# Editing a nanobody against an SGNH hydrolase-type esterase

The target was an SGNH hydrolase-type esterase domain-containing protein from Bacteroidales, and the binder was a nanobody (VHH). All structures and binding outcomes described here were predicted by computation, and none was measured in an experiment.

Target sequence: MKRIFMGLLLSMFVTAAAAQEKKYTDHYYERVAQFEAEAPIGQNDIVFLGNSLTEGGRWSEFFAETQARLQKKGGAIRNRGIIGDTAEGIADRLDEITKGKPKKIFLLCGVNDISHDLTLDQIAARLENLVSRIRSESPKTKLYLQSILPFNESFKRYKNLNGKTWMVAELNVMLKQIADKYKVEFLNIYPLFLEEGTARLNPSITSDGLHLNAEGYEIWKSAIEKYVK

Starting nanobody: EVQLVESGGGLVQPGRSLTLSCAASGFTFSYYIMGWYRQAPGKQRELVAAIFAESIYYADSVKGRFTISRDNAKNSIYLQMNSLRPEDTALYYCALGEIPLDSSRLGLTLYWGQGTQVTVSS

Here is the predicted structure of the unmutated complex.
């Protein structure tokens, strides 16, 4: 593939300083610039934090009643998902979120870390660092740690996930342990997305073996709606 | 079956406006990357604008003049083109892109419509 969204994050005044090394995608930097242009995150906000699964969620529409209540207090539901993002990429932009001391954070990430040939221990350490930092930097924020969603290798769309289906359930065990250690609520939504009797993402709720269609997002919405208040 | 149908092209004078529409069927497009590409005669196809959920991108050449938007109820995206210039003359394609998984490697499968011609001439 020669080009995908040349959705360049063009910070013209930053590009010159960073010209020698680009750590993340152009979309990453464009999204960060969009976040910096928005009103700062504040105490009446609910933040959804993660990767493409989070970016693709229409959280303010899904939870329109909560959105309306937050707006009366000067807050909102805030989407902080970035396509392709990893635990490291989230960590590098976390200050914009935690300095706002939001009401709640819903965190889901890990699949892109799996695709980078990292070990279970390496991924878990990075996810623990995120949880630790959020708890330290924004201790009054209610953090909801969501289990990593399954994927389905039979679609043959994402070669870097080939042979790695087994890692998701193992990481979710480790995430539960991390949540317990830091006294963070663990939302184990992973089983809801499985093809019955397997560890694979249900093929009826995805078109590519990873990203959700409308039915998949409805499962996610229903699973967490009582916490999104 | 994915189908993308563009409309709204035409001949306009410089400085005028047009709105392009793309109707999608065969999927719930609000969960995909959607965009507008254009191809002028003798040139390569280039990205003009893209939208994914609430994230929006514009090429530098159109920033401030063009606006992409989406209507999920109509399963449609739009491109509002203001202050049109002769160099905006091109065949405009609606496109569907799949979301890349790997942040260090970008991959995209594109589906295209037939295109709609925009001609900006005095």

Residues are numbered sequentially along each chain, without an antibody numbering scheme. Every edit was made in the binder, on the running best, which at first was the starting design.

The starting design met the target with all three of its binding loops, the CDRs. In CDR1, Y31 lay against target R58, F62, N213, A214 and Y217, while Y32 hydrogen-bonded to target S207. In CDR2, F52 covered target E55, G56 and I83, and residues 55 to 57 reached the target helix carrying E30, R31 and Q34. In CDR3, E98 formed a salt bridge with target R157, and I99, P100 and L101 spread over a surface that included target I83, Y158, L210 and H211.

## 1. Y31V + I99T + L108I

Binder Y31 rested on the target patch around F62 and Y217. Binder I99 touched target I83 and H211 and made a backbone hydrogen bond to Y158, whereas binder L108 had no lasting contact.

Predicted binding was weaker, and the starting design remained the running best. The variant could not be placed reliably on the target. Shrinking two contacting side chains probably gave up nonpolar packing, although no single edit could be blamed.

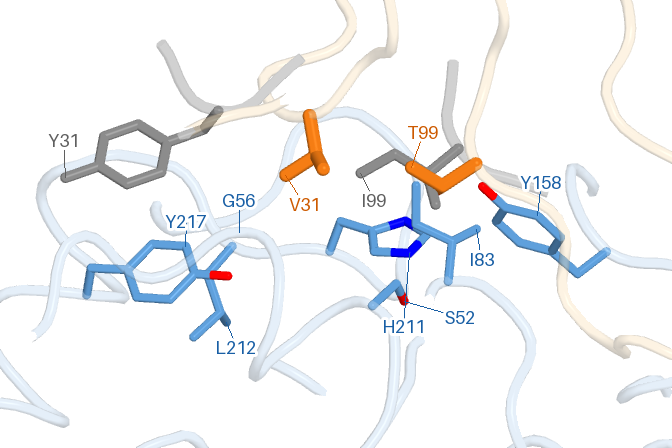
Y31V and I99T are shown near target I83, Y158, H211 and Y217, with old side chains in gray, new ones in orange and target residues in blue. These views use one predicted model apiece and draw its polar contacts as dashes; the text goes by what most predictions agree on, which may be fewer bonds.

## 2. E98N

In CDR3, E98 lay against target R157 and paired with its positive charge.

Computed binding went down, so glutamate stayed. No dependable binding arrangement emerged for the variant. Asparagine is shorter and neutral, which suggested that the position needed glutamate's reach, its charge or both.

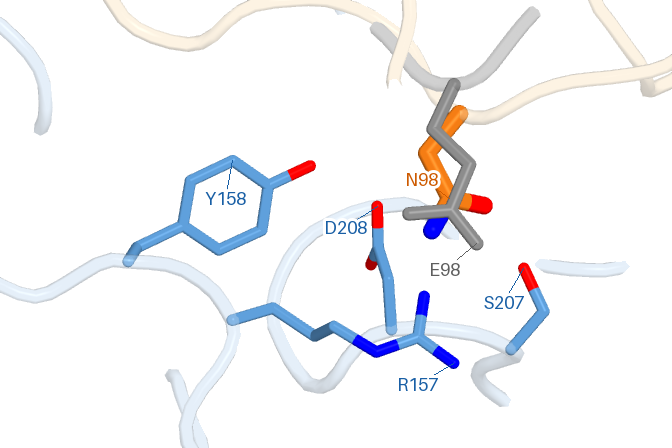
E98N is shown with target R157, Y158, S207 and D208.

## 3. I33A

Binder I33, in CDR1, made a hydrophobic contact with target I83.

The edit was predicted to be damaging and was dropped. The binder's placement became uncertain. A methyl group may have been too small to reach target I83 or to support the neighbouring binder loops.

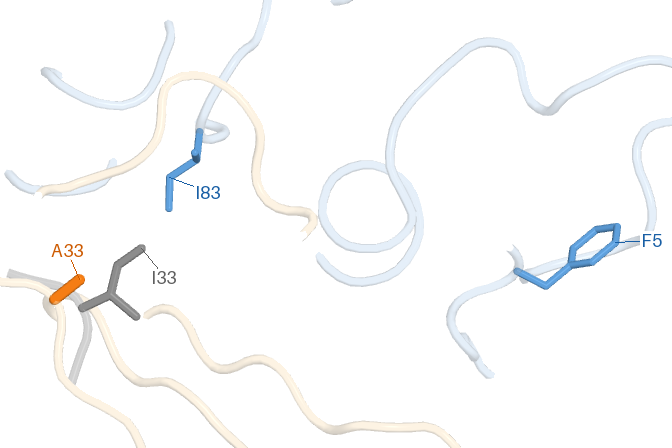
I33A is shown with target F5 and I83.

## 4. I99P + L110K

Both edits fell in CDR3. I99 sat against target I83 and H211, with its backbone bonded to target Y158, while L110 made no consistent contact.

Predicted binding was stronger, and this design became the running best. P99 kept the isoleucine's contacts and added a backbone hydrogen bond to target H211, while K110 only grazed target S207. Binder E98 gained a hydrogen bond to S207 and came against the similarly charged target D208. Binder Y32 lost its hydrogen bond to S207, and binder P100 lost its packing with target I83. Proline restricts the backbone and may have held the loop in a suitable shape, but its effect was not separated from that of K110.

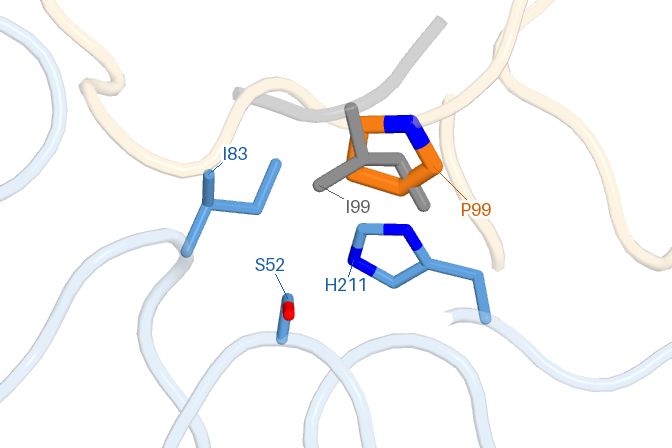
I99P is shown with target S52, I83 and H211.

## 5. Y31L + F52L + S104G

Binder Y31 contacted target F62, N213, A214 and Y217, and binder F52 lay across target E55, G56 and I83. In CDR3, S104 just brushed target T25.

Computed binding went down sharply, leaving design 4 as the running best. The variant had no trustworthy pose from which to read contacts. Leucine is hydrophobic but lacks a broad, flat ring, so the loss of two aromatics was a plausible cause. Added flexibility from glycine could also have contributed.

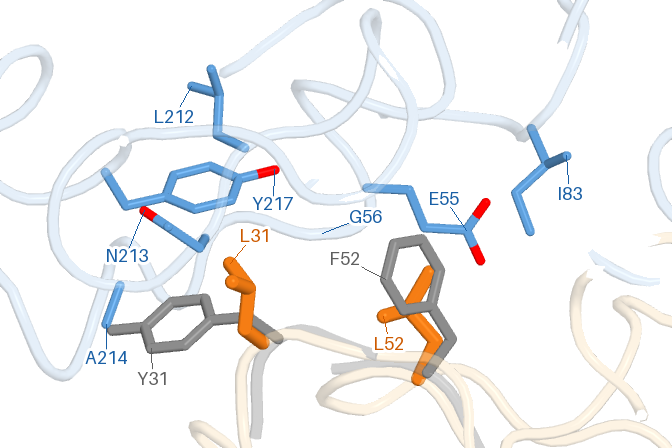
Y31L and F52L are overlaid on the earlier design's pose, with target E55, G56, I83, A214 and Y217.

## 6. E98Q + P99N

Binder E98 hydrogen-bonded to target S207 and lay beside D208. Its neighbour P99 touched target I83 and H211 and made backbone hydrogen bonds to Y158 and H211.

The pair was predicted to be severely damaging, and neither edit was kept. The new contacts could not be established. Glutamine preserves length but removes the charge, and asparagine releases the restraint of proline's ring. Either change might have unsettled this part of CDR3.

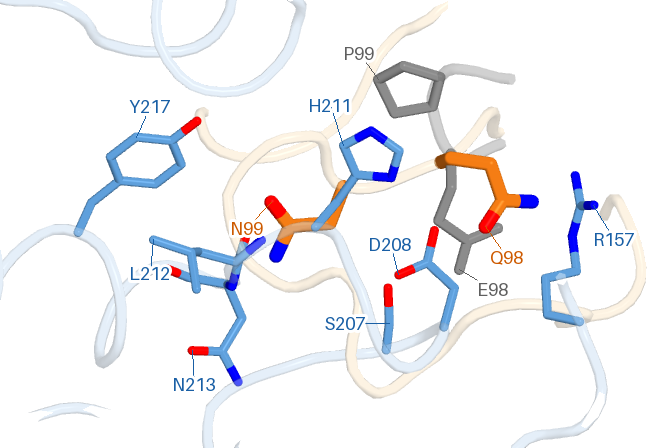
E98Q and P99N are overlaid on the earlier design's pose, with target R157, S207, D208 and H211.

## 7. A53G + I56T

In CDR2, A53 rested on target G56, and the backbone of I56 hydrogen-bonded to target Q34.

Computed binding went up, and both edits entered the running best. G53 skimmed the target stretch from E55 to R58, and T56 retained the backbone bond. Binder S55 lost its contacts with target E55, and a salt bridge between binder K63 and target E30 disappeared, so the contacts alone did not explain the gain. Removing a methyl group may have let CDR2 settle more comfortably against the target backbone.

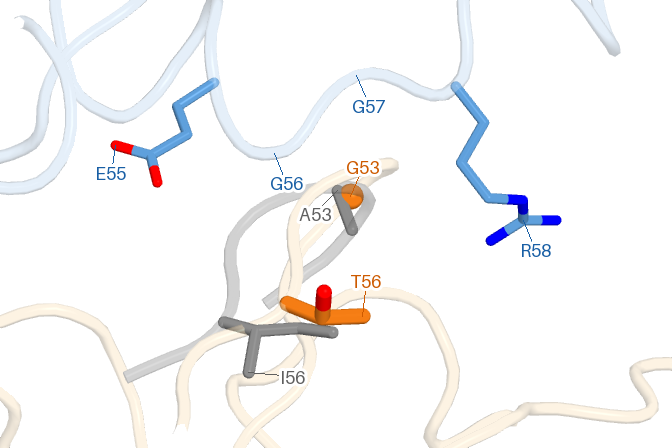
A53G and I56T are shown with target E55, G56, G57 and R58.

## 8. Y32T + E98H + K110S

These binder residues all met target S207. Y32 leaned against it, K110 touched it lightly, and E98 hydrogen-bonded to it while lying next to target D208.

Predicted binding was much weaker, and design 7 stayed the running best. No convincing complex was obtained. Changing several partners of S207 together may have disrupted that edge of the interface. As in designs 2 and 6, the glutamate was removed, although its share of the loss here was unknown.

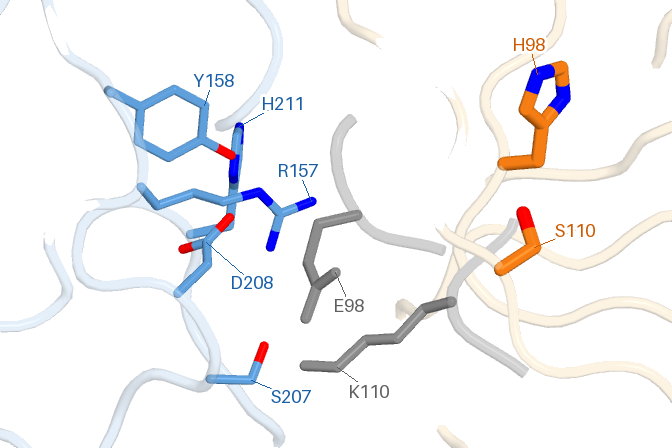
E98H and K110S are overlaid on the earlier design's pose, with target R157, S207, D208 and H211.

## 9. I33L

By this stage, binder I33 made only a glancing contact with target I83.

With leucine, computed binding went down, so isoleucine was retained. L33 had no persistent target contact. Binder S30 lost a backbone hydrogen bond to target R58 and binder Y57 lost its packing with target E30, although binder S55 regained its contacts with target E55. Leucine matches isoleucine in size but branches differently. Together with I33A, this suggested that isoleucine's particular shape helped position the surrounding loops.

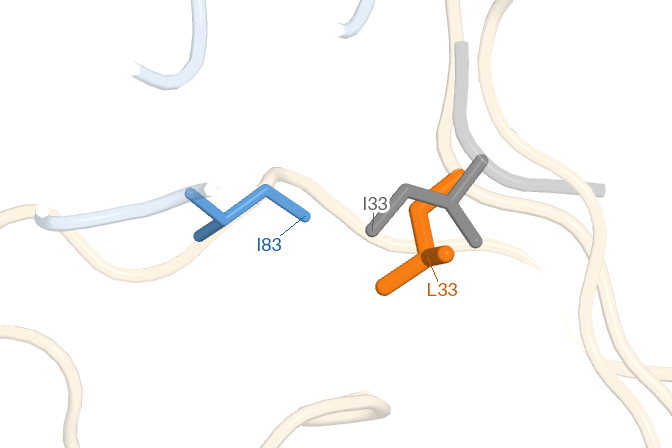
I33L is shown with target I83.

## 10. D102L + S104Y

In CDR3, D102 lightly touched target T25, G84, H116 and N160, and S104 grazed target T25, D26 and H27.

These edits were predicted to be highly damaging and were discarded. The variant's position on the target was unresolved. Larger, more hydrophobic side chains may have fitted poorly along this mostly polar rim, or they may have changed the loop's shape.

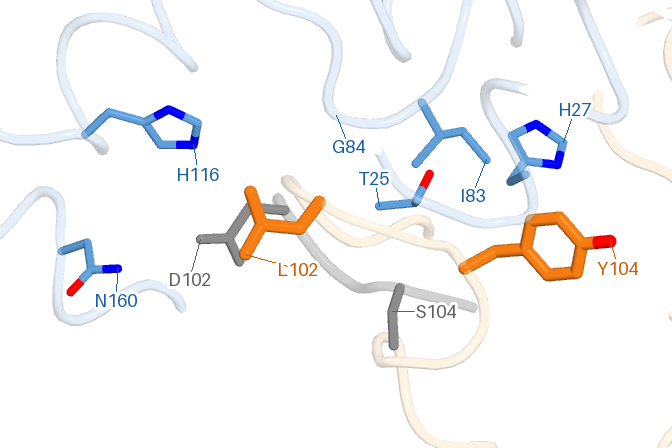
D102L and S104Y are shown with target T25, H27, G84, H116 and N160.

## 11. F29L + G97L + T109P

F29 lay in CDR1, and G97 and T109 lay near the two ends of CDR3. None was in regular contact with the target.

The combination was predicted to be advantageous and became the running best. The new residues made no stable target contacts either. Binder E98 lost its hydrogen bond to target S207 and its packing with D208, binder P99 lost a contact with target S52, and binder E54 came near the similarly charged target E61. These shifts did not account for the improvement. An indirect effect on loop shape was possible, but it could not be assigned to any one edit.

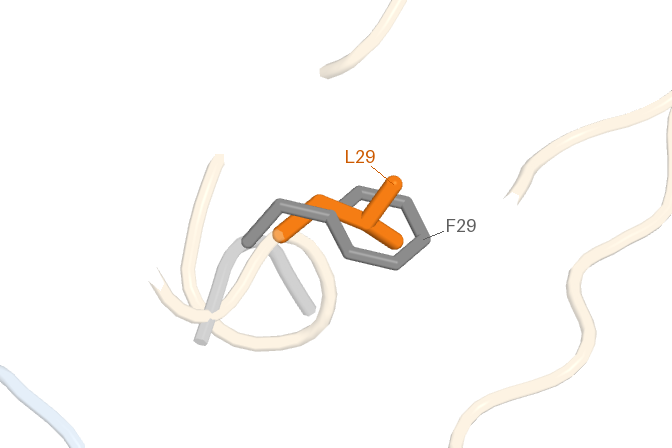
F29L is shown, with no target residue near enough to be drawn.

## 12. F52N

The ring of binder F52 spanned target E55, G56 and I83.

Predicted binding was far weaker, and design 11 remained the running best. N52 kept only the contact with E55. The small polar amide apparently could not replace a ring that covered both a glycine backbone and a hydrophobic side chain.

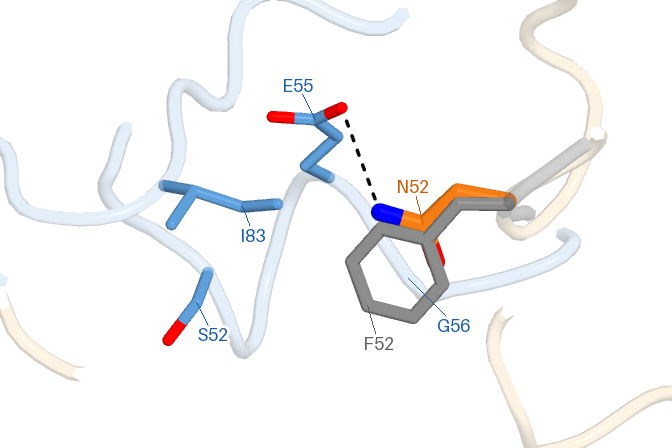
F52N is shown with target S52, E55, G56 and I83.

## 13. G53A

Binder G53 lay lightly along target E55, G56, G57 and R58. This edit restored the starting alanine while leaving T56 in place.

Computed binding went down, and glycine was kept. A53 again pressed against target G56, and binder E54 no longer sat close to the negative charge of target E61. Although both changes might look helpful, this reversal isolated a predicted preference for glycine. Its lack of a side chain or its backbone freedom probably suited the close approach to the target.

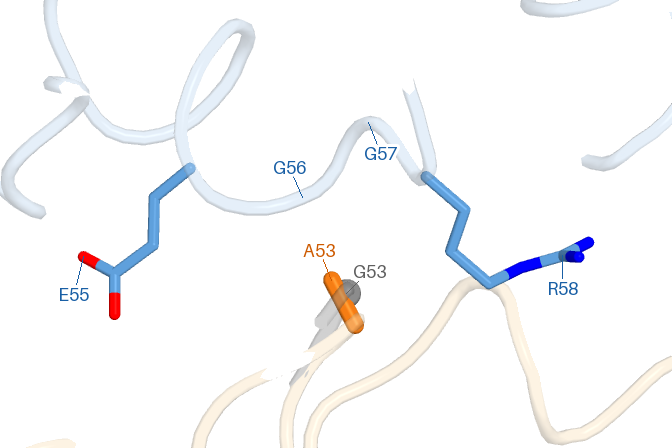
G53A is shown with target E55, G56, G57 and R58.

## 14. S30W

In CDR1, S30 sat against target R58 and hydrogen-bonded to it through both backbone and side chain.

Tryptophan was predicted to be very damaging, so serine stayed. The modelling did not settle on a pose. The edit removed the bonding hydroxyl, and the bulky indole probably crowded a site that fitted a small polar residue.

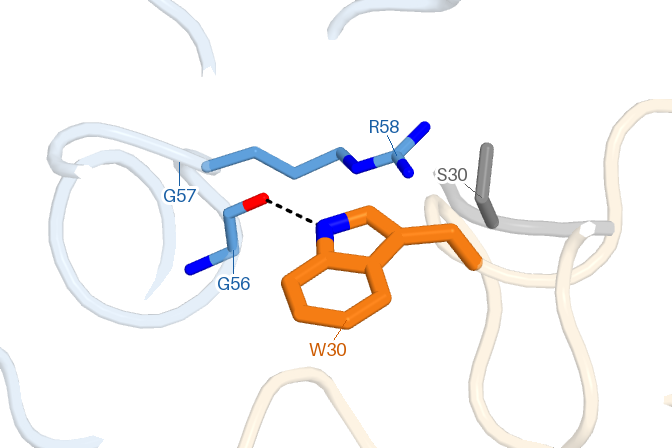
S30W is shown with target G56, G57 and R58.

## 15. Y57L

Binder Y57, in CDR2, lay along target helix residues H27, E30, R31 and Q34 and hydrogen-bonded to target E55.

Predicted binding was weaker, and the edit was not carried forward. L57 reached only H27 and E30. Binder S55 picked up a hydrogen bond to target E55 and packed against E55 and R31, but lost its hydrogen bond to R31. Tyrosine seemed to do two jobs that leucine could not match, covering the helix with its ring and supplying a hydroxyl to an acidic partner.

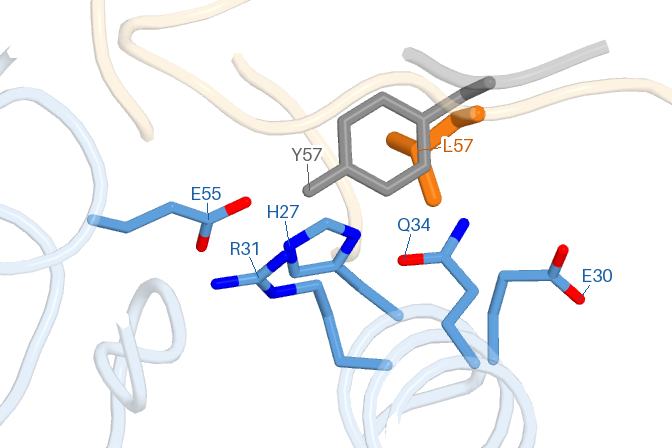
Y57L is shown with target H27, E30, R31, Q34 and E55.

## 16. P100S

In CDR3, P100 had only marginal contact with target I83 and R157.

Computed binding went up, making this design the running best. S100 brushed only I83, and binder P99 lost its backbone hydrogen bond to target Y158. No added contact explained the result, though replacing the second of two consecutive prolines may have relaxed the loop.

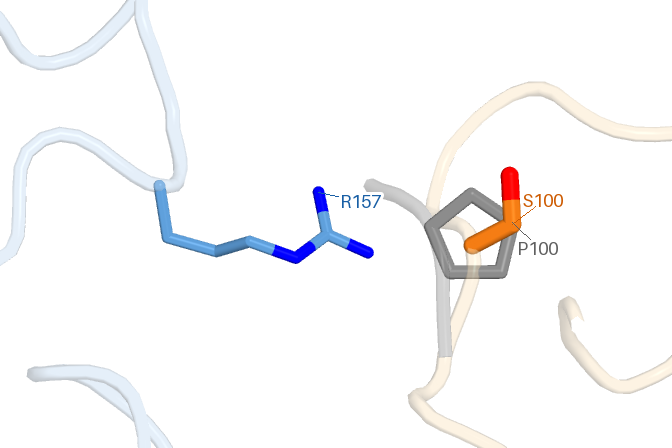
P100S is shown with target R157.

## The overall best design

Design 16 was the best overall, with far stronger predicted binding than the start and a confidently modelled interface. It carried F29L + A53G + I56T + G97L + I99P + P100S + T109P + L110K.

Final sequence: EVQLVESGGGLVQPGRSLTLSCAASGFTLSYYIMGWYRQAPGKQRELVAAIFGESTYYADSVKGRFTISRDNAKNSIYLQMNSLRPEDTALYYCALLEPSLDSSRLGLPKYWGQGTQVTVSS

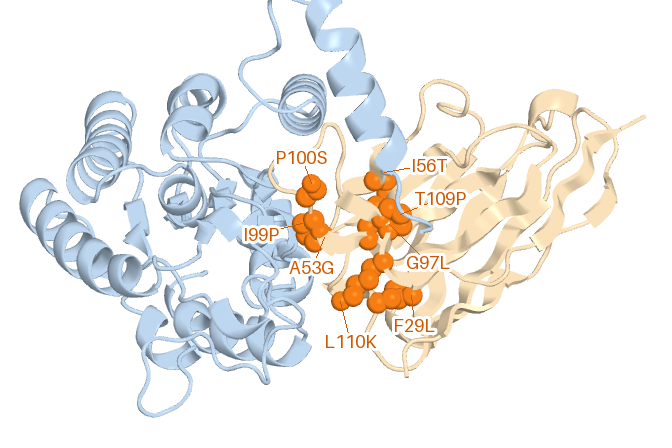
The whole final complex is shown with the target in pale blue, the binder in pale orange and side chains that differ from the start as orange spheres.

## What this target wants from a binder

The predictions favored aromatic side chains at three binder positions: Y31 on the target patch around F62 and Y217, F52 over target E55, G56 and I83, and Y57 along the target helix from H27 to Q34. Single edits supported F52 and Y57, whereas Y31 was changed only alongside other residues.

Around these rings, the predictions favored a small hydrogen-bonding serine at binder position 30 beside target R58, isoleucine at 33, and glycine at 53 against the target backbone. In CDR3, they favored glutamate at 98, which formed a salt bridge with target R157 in the final complex despite the nearby D208. Proline at 99 against target H211, introduced with K110, and serine at 100 were also part of the preferred loop. Binder L101 covered target Y158 and L210 but was never varied.

The predictions argued against shrinking the aromatics, replacing E98, reshaping I33, or adding bulk at position 30 or at 102 and 104 together. Every gain in predicted binding kept the main anchors and included an edit to or from glycine or proline, which suggested that the fit of the loops mattered more than simply adding contacts.